# Editing a minibinder against a tail fiber assembly protein

The target, a tail fiber assembly protein from the Enterobacter cloacae complex: MTRFQPDTLKICFDDKGVIRSYHADASRLYPLNLSVTEVNTADVPDGLNIYGEWMWNGEKIIPREFTRQEKIDQAEAHRSELIAAAGEKIAPLQDASDLGIATKMEADQLMAWKSYRVKLNRLVFTNEQEISWPSPPET

The starting minibinder: GLFEFILSKELRKLVKKLMKQVIKQLKKKKFKGGIAKAEIVLKTKNYEIKMTAIMKPSDPKNVYFNVKILDKKTGEEKILAFPYNLKNQ

Structure prediction before any mutation:
């Protein structure tokens, strides 16, 4: 049993160092077949999560390196989510346009969301270059 | 198993049932790089359980569970975190 300070974050990691859980109160945390250590809260990176994106290297919490294929698959999944969300925005705007009752605001928004969705569909993920994600329209 | 000293008999049965359900959801996910994730929230009279299961496409037989259990009567929370090998189910 490891003694922990009350004002630290307790992190659980697997045999490859990948962080799988965490909590500030060690008495709440029940790791099974995982290692545990503590870190000062000032050293906890923004966006820490349990999704396998972060590692413990024995000294610090660092981002996990993803393979090229993993990065491509993540980008494809993200694009699919953004396209679906754009479709949700487009559908009622398109209905208003089709019925001939779209306001000027609605027509402008429809054009903006359709343009955004076209840009998403044209992204290429087979390169090792940084992905330039288009910004969604404001509303 | 390992949960005998942490969870009541009722909770162990519930957690195991939810694990089977979450694993079925994971098996339906496309294996793309990064992760596959499935999550179930169950709310009963006495408990609220949030179960998250994470799998990597490169190692689809190892699932990492994070199970948050709130006891509504006491307000106490437990977070179970463990690897699970699908060959041993």

The binder's fourth strand pairs with the target's backbone at Arg28, Tyr30 and Leu32. Around this pairing, the target offers the largely hydrophobic side chains of Tyr30, Leu32, Ile50 and Tyr51, along with a polar patch of Asp14, Arg20 and Ser21. All structures and binding effects described here are computed, not measured.

Each mutant is made from the best design so far, the incumbent, and compared with it.

## P83Y

What happens when Pro83, in the binder's fourth strand, becomes tyrosine?

Prediction: The mutant ranks better and becomes the incumbent. Proline rests against the target's Asn33 and Leu34, whereas tyrosine keeps Leu34 and reaches across to hydrogen-bond with Asp14 and Arg20. The gain may come from that reach or from removing proline, which suits strands poorly. Neighbouring contacts also shift, so the cause is uncertain.

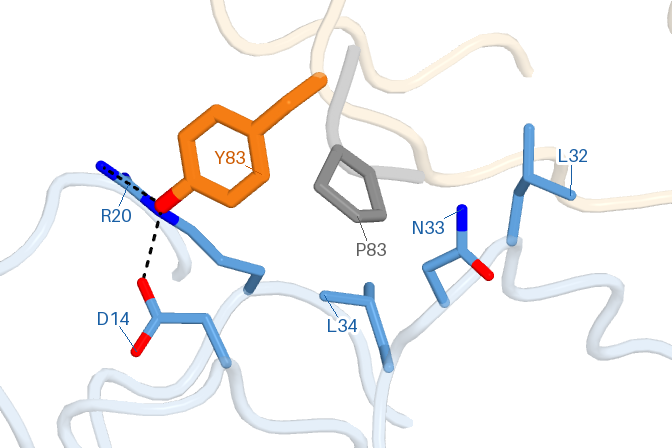
P83Y, with the old side chain gray, the new one orange, and target residues including Asp14, Arg20 and Leu34 blue. Each close-up shows one of several predicted models, with close polar atoms joined by dashes; the discussion ignores those that don't recur across predictions.

## I6P

How does proline fare in place of Ile6, in the binder's N-terminal loop?

Prediction: Predicted binding is stronger, and the edit is carried forward. Either residue lies against the target's Tyr30, but the loop's other contacts change. Binder Leu2 leaves target Leu32, while binder Glu4 meets it and Phe5 settles against both Tyr30 and Leu32. Proline's restricted backbone plausibly favors this arrangement.

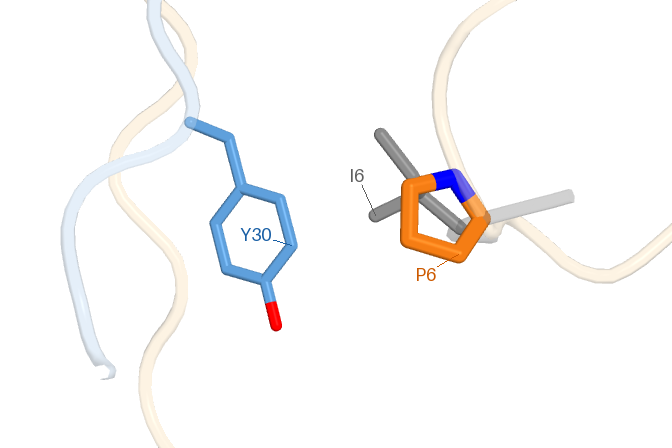
I6P beside the target's Tyr30.

## L2E

Does a negative charge at Leu2, in the same binder loop, make a difference?

Prediction: The ranking hardly moves, and the incumbent stays. Neither leucine nor glutamate has a steady partner on the target. Binder Glu4 loses touch with target Leu32 at no evident cost.

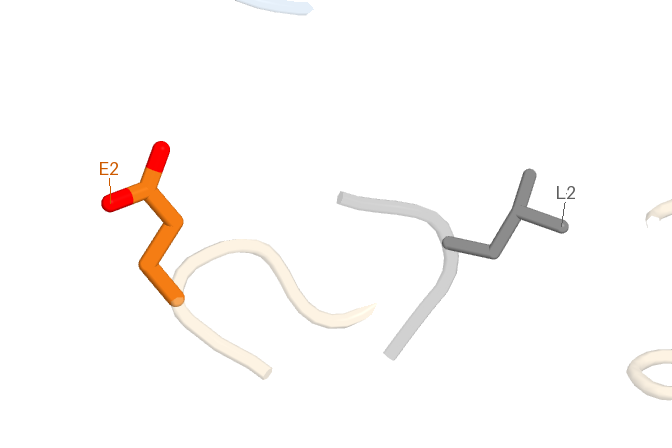
L2E, with the old binder laid onto the new pose and no target residue close enough to draw.

## F3Y

What if the binder's loop residue Phe3 gains a hydroxyl, becoming tyrosine?

Prediction: Predicted binding is about the same, so phenylalanine remains. Although it touches target Leu32 in the starting design, it has no lasting contact in the incumbent, and tyrosine finds none either.

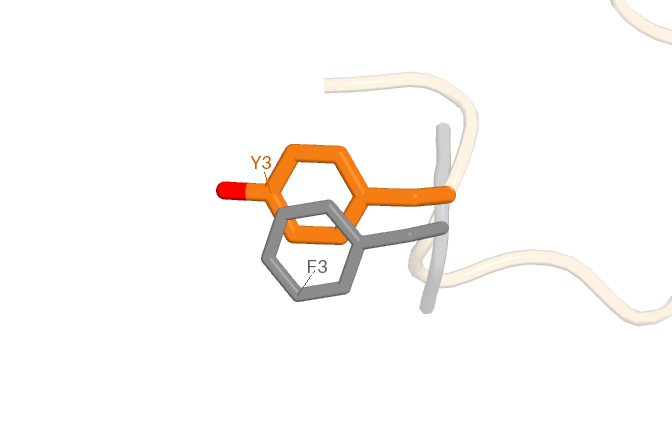
F3Y, with no target residue near enough to be shown.

## E77N

Can asparagine stand in for Glu77 in the binder's fourth strand?

Prediction: The result is a large predicted loss, and the edit is dropped. Glutamate lies against the target's Arg28, while the mutant cannot be placed on the target with confidence. A shorter, uncharged side chain may suit that arginine less well, but without a reliable structure this is only a guess.

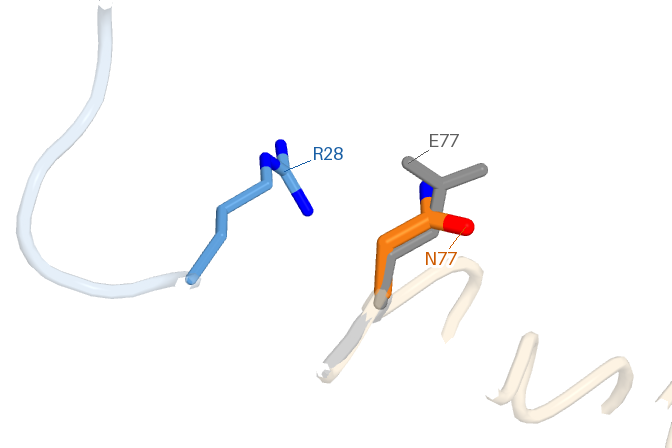
E77N near the target's Arg28, with the mutant laid onto the earlier design's pose.

## A81V

What follows when Ala81, further along that binder strand, becomes valine?

Prediction: The mutant ranks far worse, so alanine stays. Backbone hydrogen bonds to the target's Tyr30 and Leu32 persist, and valine adds contacts with its Cys12, Arg20, Ser21 and Leu34. The branched side chain probably crowds a space that fits a methyl group: touching more of the target need not mean fitting it better.

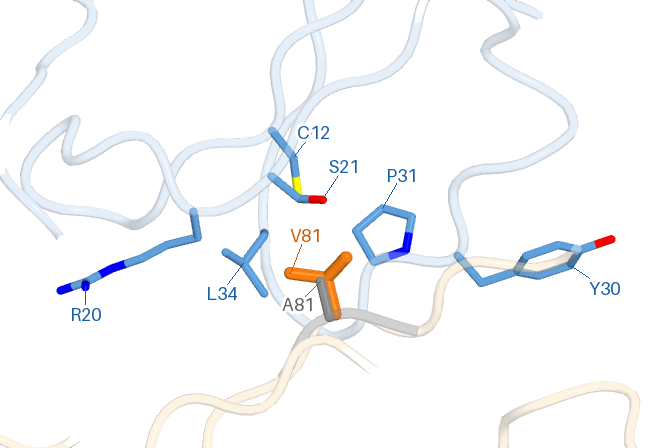
A81V among target residues including Cys12, Arg20, Ser21 and Leu34.

## E4Q

Does it matter if Glu4, in the binder's N-terminal loop, becomes neutral glutamine?

Prediction: The mutant ties with the incumbent, near enough, and is not kept. Both side chains lean on the target's Leu32, a contact unlikely to need a charge.

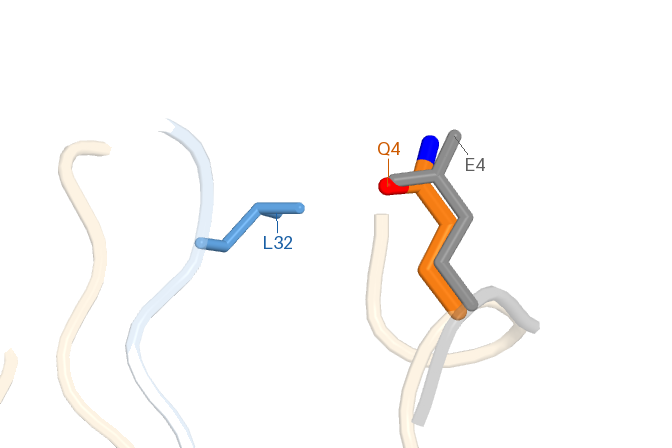
E4Q next to the target's Leu32.

## K32R

How does arginine compare with the binder's loop residue Lys32?

Prediction: There is no clear predicted gain or loss, and lysine stays. Lysine only grazes the target's helical residues Ala77 and Glu81, while arginine forms a salt bridge with Glu81. Competition from water may leave that bridge worth little.

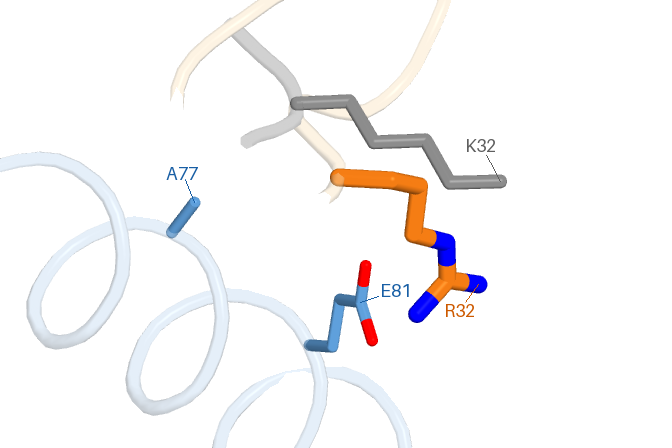
K32R with the target's Ala77 and Glu81.

## K56E

What does reversing the charge of the binder's loop residue Lys56, to glutamate, do?

Prediction: The edit is predicted to strengthen binding and joins the incumbent. Lysine merely brushes target Glu70, and in the starting design it sits near the like-charged target Arg64. Glutamate forms salt bridges with the target's Arg20 and Arg64, so charge matching is the likely explanation.

New contacts with the target's helix may also help. Binder Pro57 meets Gln74 and Ala77, and binder Phe31 makes a backbone hydrogen bond to Glu81.

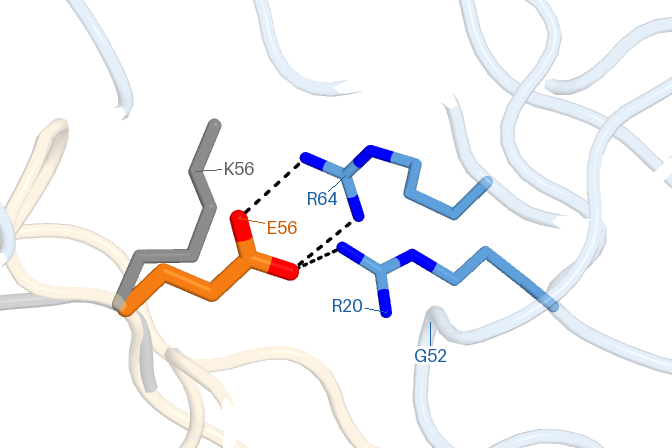
K56E with the target's Arg20, Gly52 and Arg64, the old binder laid onto the new pose.

## E39Q

What if Glu39, in the binder's first strand, becomes glutamine?

Prediction: The mutant ranks about level and is set aside. Glutamate has no consistent target contact, and glutamine only skims the target's Tyr51, apparently too lightly to matter.

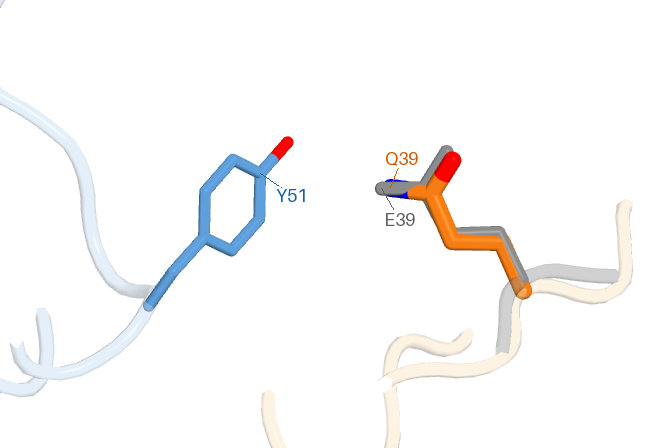
E39Q near the target's Tyr51.

## Y83H

How does histidine do in place of Tyr83 in the binder's fourth strand?

Prediction: Predicted binding is essentially unchanged, and tyrosine is retained. Histidine gives up the hydrogen bonds to target Asp14 and Arg20 and only lightly meets Leu32, Asn33 and Leu34. Binder Tyr64 gains a hydrogen bond to Asp14, which may compensate. Tyr83's own bonds therefore look dispensable here, and its earlier gain may owe something to replacing proline.

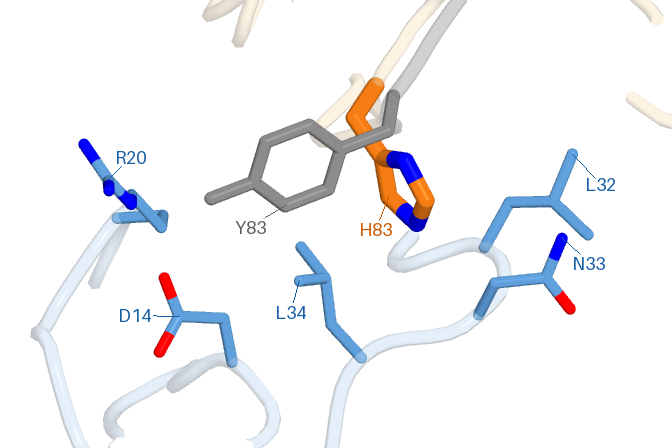
Y83H with the target's Asp14, Arg20, Leu32, Asn33 and Leu34.

## P57I

What comes of exchanging the binder's loop residue Pro57 for isoleucine?

Prediction: The two perform alike in silico, so proline stays. Isoleucine keeps contact with the target's Gln74 and Ala77 but not Asp73. Binder Lys30 and Phe31 also lose their hold on that helix, suggesting that their contacts contribute little.

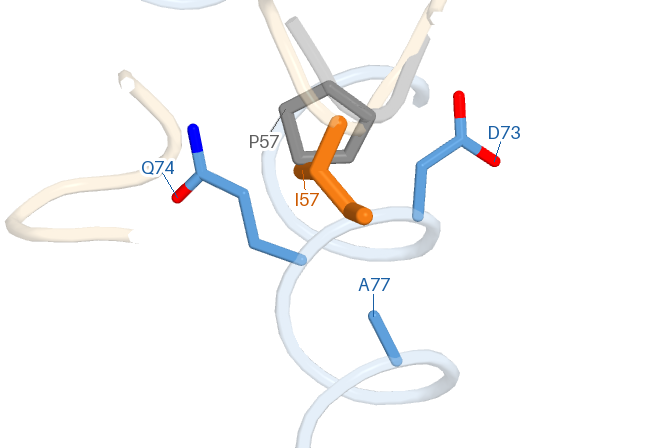
P57I against the target's Asp73, Gln74 and Ala77.

## I54V

Does trimming Ile54 to valine, in the binder's second strand, change anything?

Prediction: The ranking holds about steady, and the incumbent stands. Valine still reaches the target's Tyr51, so isoleucine's extra carbon seems unnecessary.

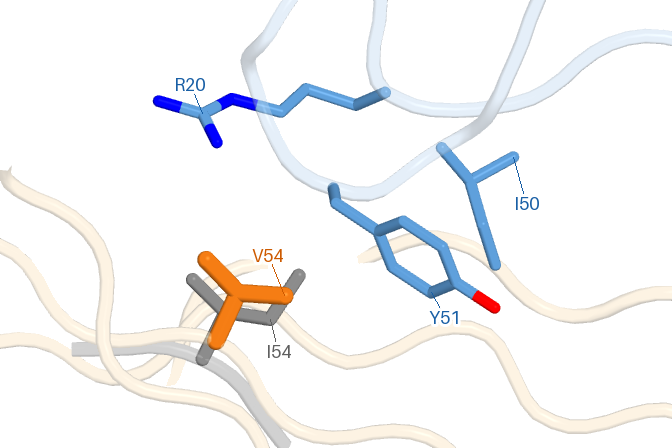
I54V with the target's Arg20, Ile50 and Tyr51.

## E4Q alongside Glu56

How does glutamine fare at the binder's loop residue Glu4 now that K56E is in place?

Prediction: Predicted binding again changes little, and glutamate remains. The contact with target Leu32 is present with or without the charge.

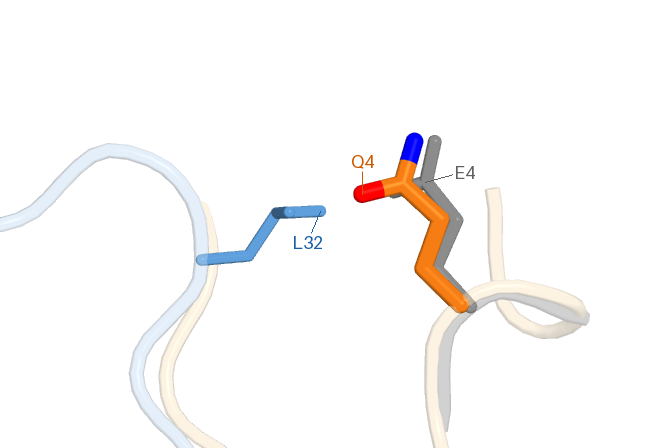
E4Q and the target's Leu32.

## F5Y

What happens when Phe5, in the binder's N-terminal loop, becomes tyrosine?

Prediction: The mutant ranks much like the incumbent and is not adopted. Phenylalanine touches the target's Tyr30 and Leu32. Tyrosine stays against Tyr30 and hydrogen-bonds to its backbone but leaves Leu32, while binder Pro6 slips off Tyr30. These changes may cancel out.

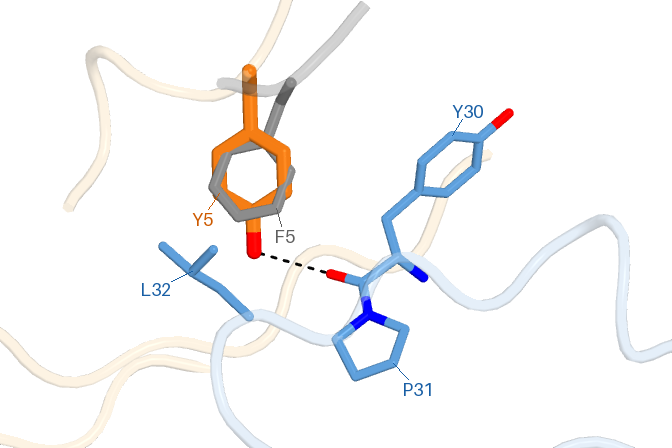
F5Y beside the target's Tyr30, Pro31 and Leu32.

## E4S

What if the binder's loop residue Glu4 shrinks to serine?

Prediction: The edit is roughly neutral in silico and is not carried forward. Glutamate rests on target Leu32 and serine scarcely reaches it, which suggests that this contact is a minor one.

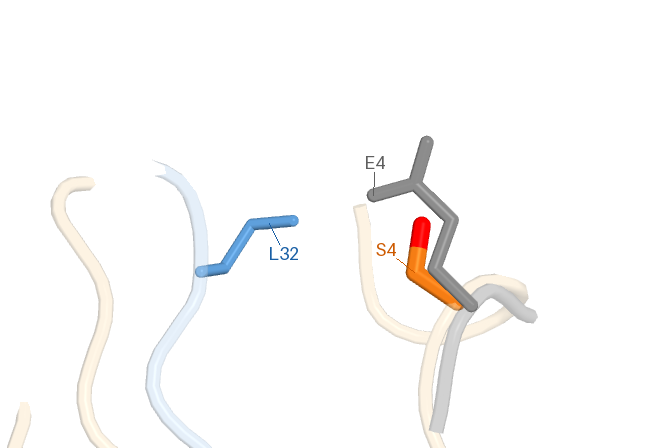
E4S near the target's Leu32.

## The resulting design

The best design combines P83Y, I6P and K56E. It ranks far better than the start, and its interface is predicted with confidence.

Its sequence: GLFEFPLSKELRKLVKKLMKQVIKQLKKKKFKGGIAKAEIVLKTKNYEIKMTAIMEPSDPKNVYFNVKILDKKTGEEKILAFYYNLKNQ

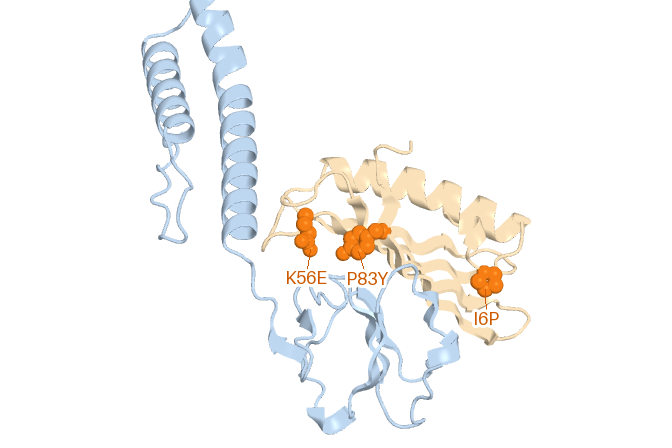
The whole final complex, with the target pale blue, the binder pale orange, and the side chains from I6P, K56E and P83Y as orange spheres.

## What does this target want from a binder?

The predictions favor a strand that pairs, through binder Ile79 and Ala81, with the target's backbone at Arg28, Tyr30 and Leu32. Along it, they favor glutamate at 77, a small alanine at 81, and tyrosine over proline at 83, where histidine does about as well as tyrosine.

In the binder's loops, they favor an acidic residue at 56, facing target Arg20 and Arg64, and proline at 6, with an aromatic ring at 5 against target Tyr30. Binder position 54 meets target Tyr51 with either isoleucine or valine. Binder Tyr64 and Asn66 hydrogen-bond to the target's polar patch, although no edit tests them.

The edits to avoid are valine at binder position 81, probably along with other bulky residues, and asparagine at 77. The substitutions tried at binder positions 2, 3, 4, 32, 39 and 57 leave predicted binding about the same, even when one adds a salt bridge.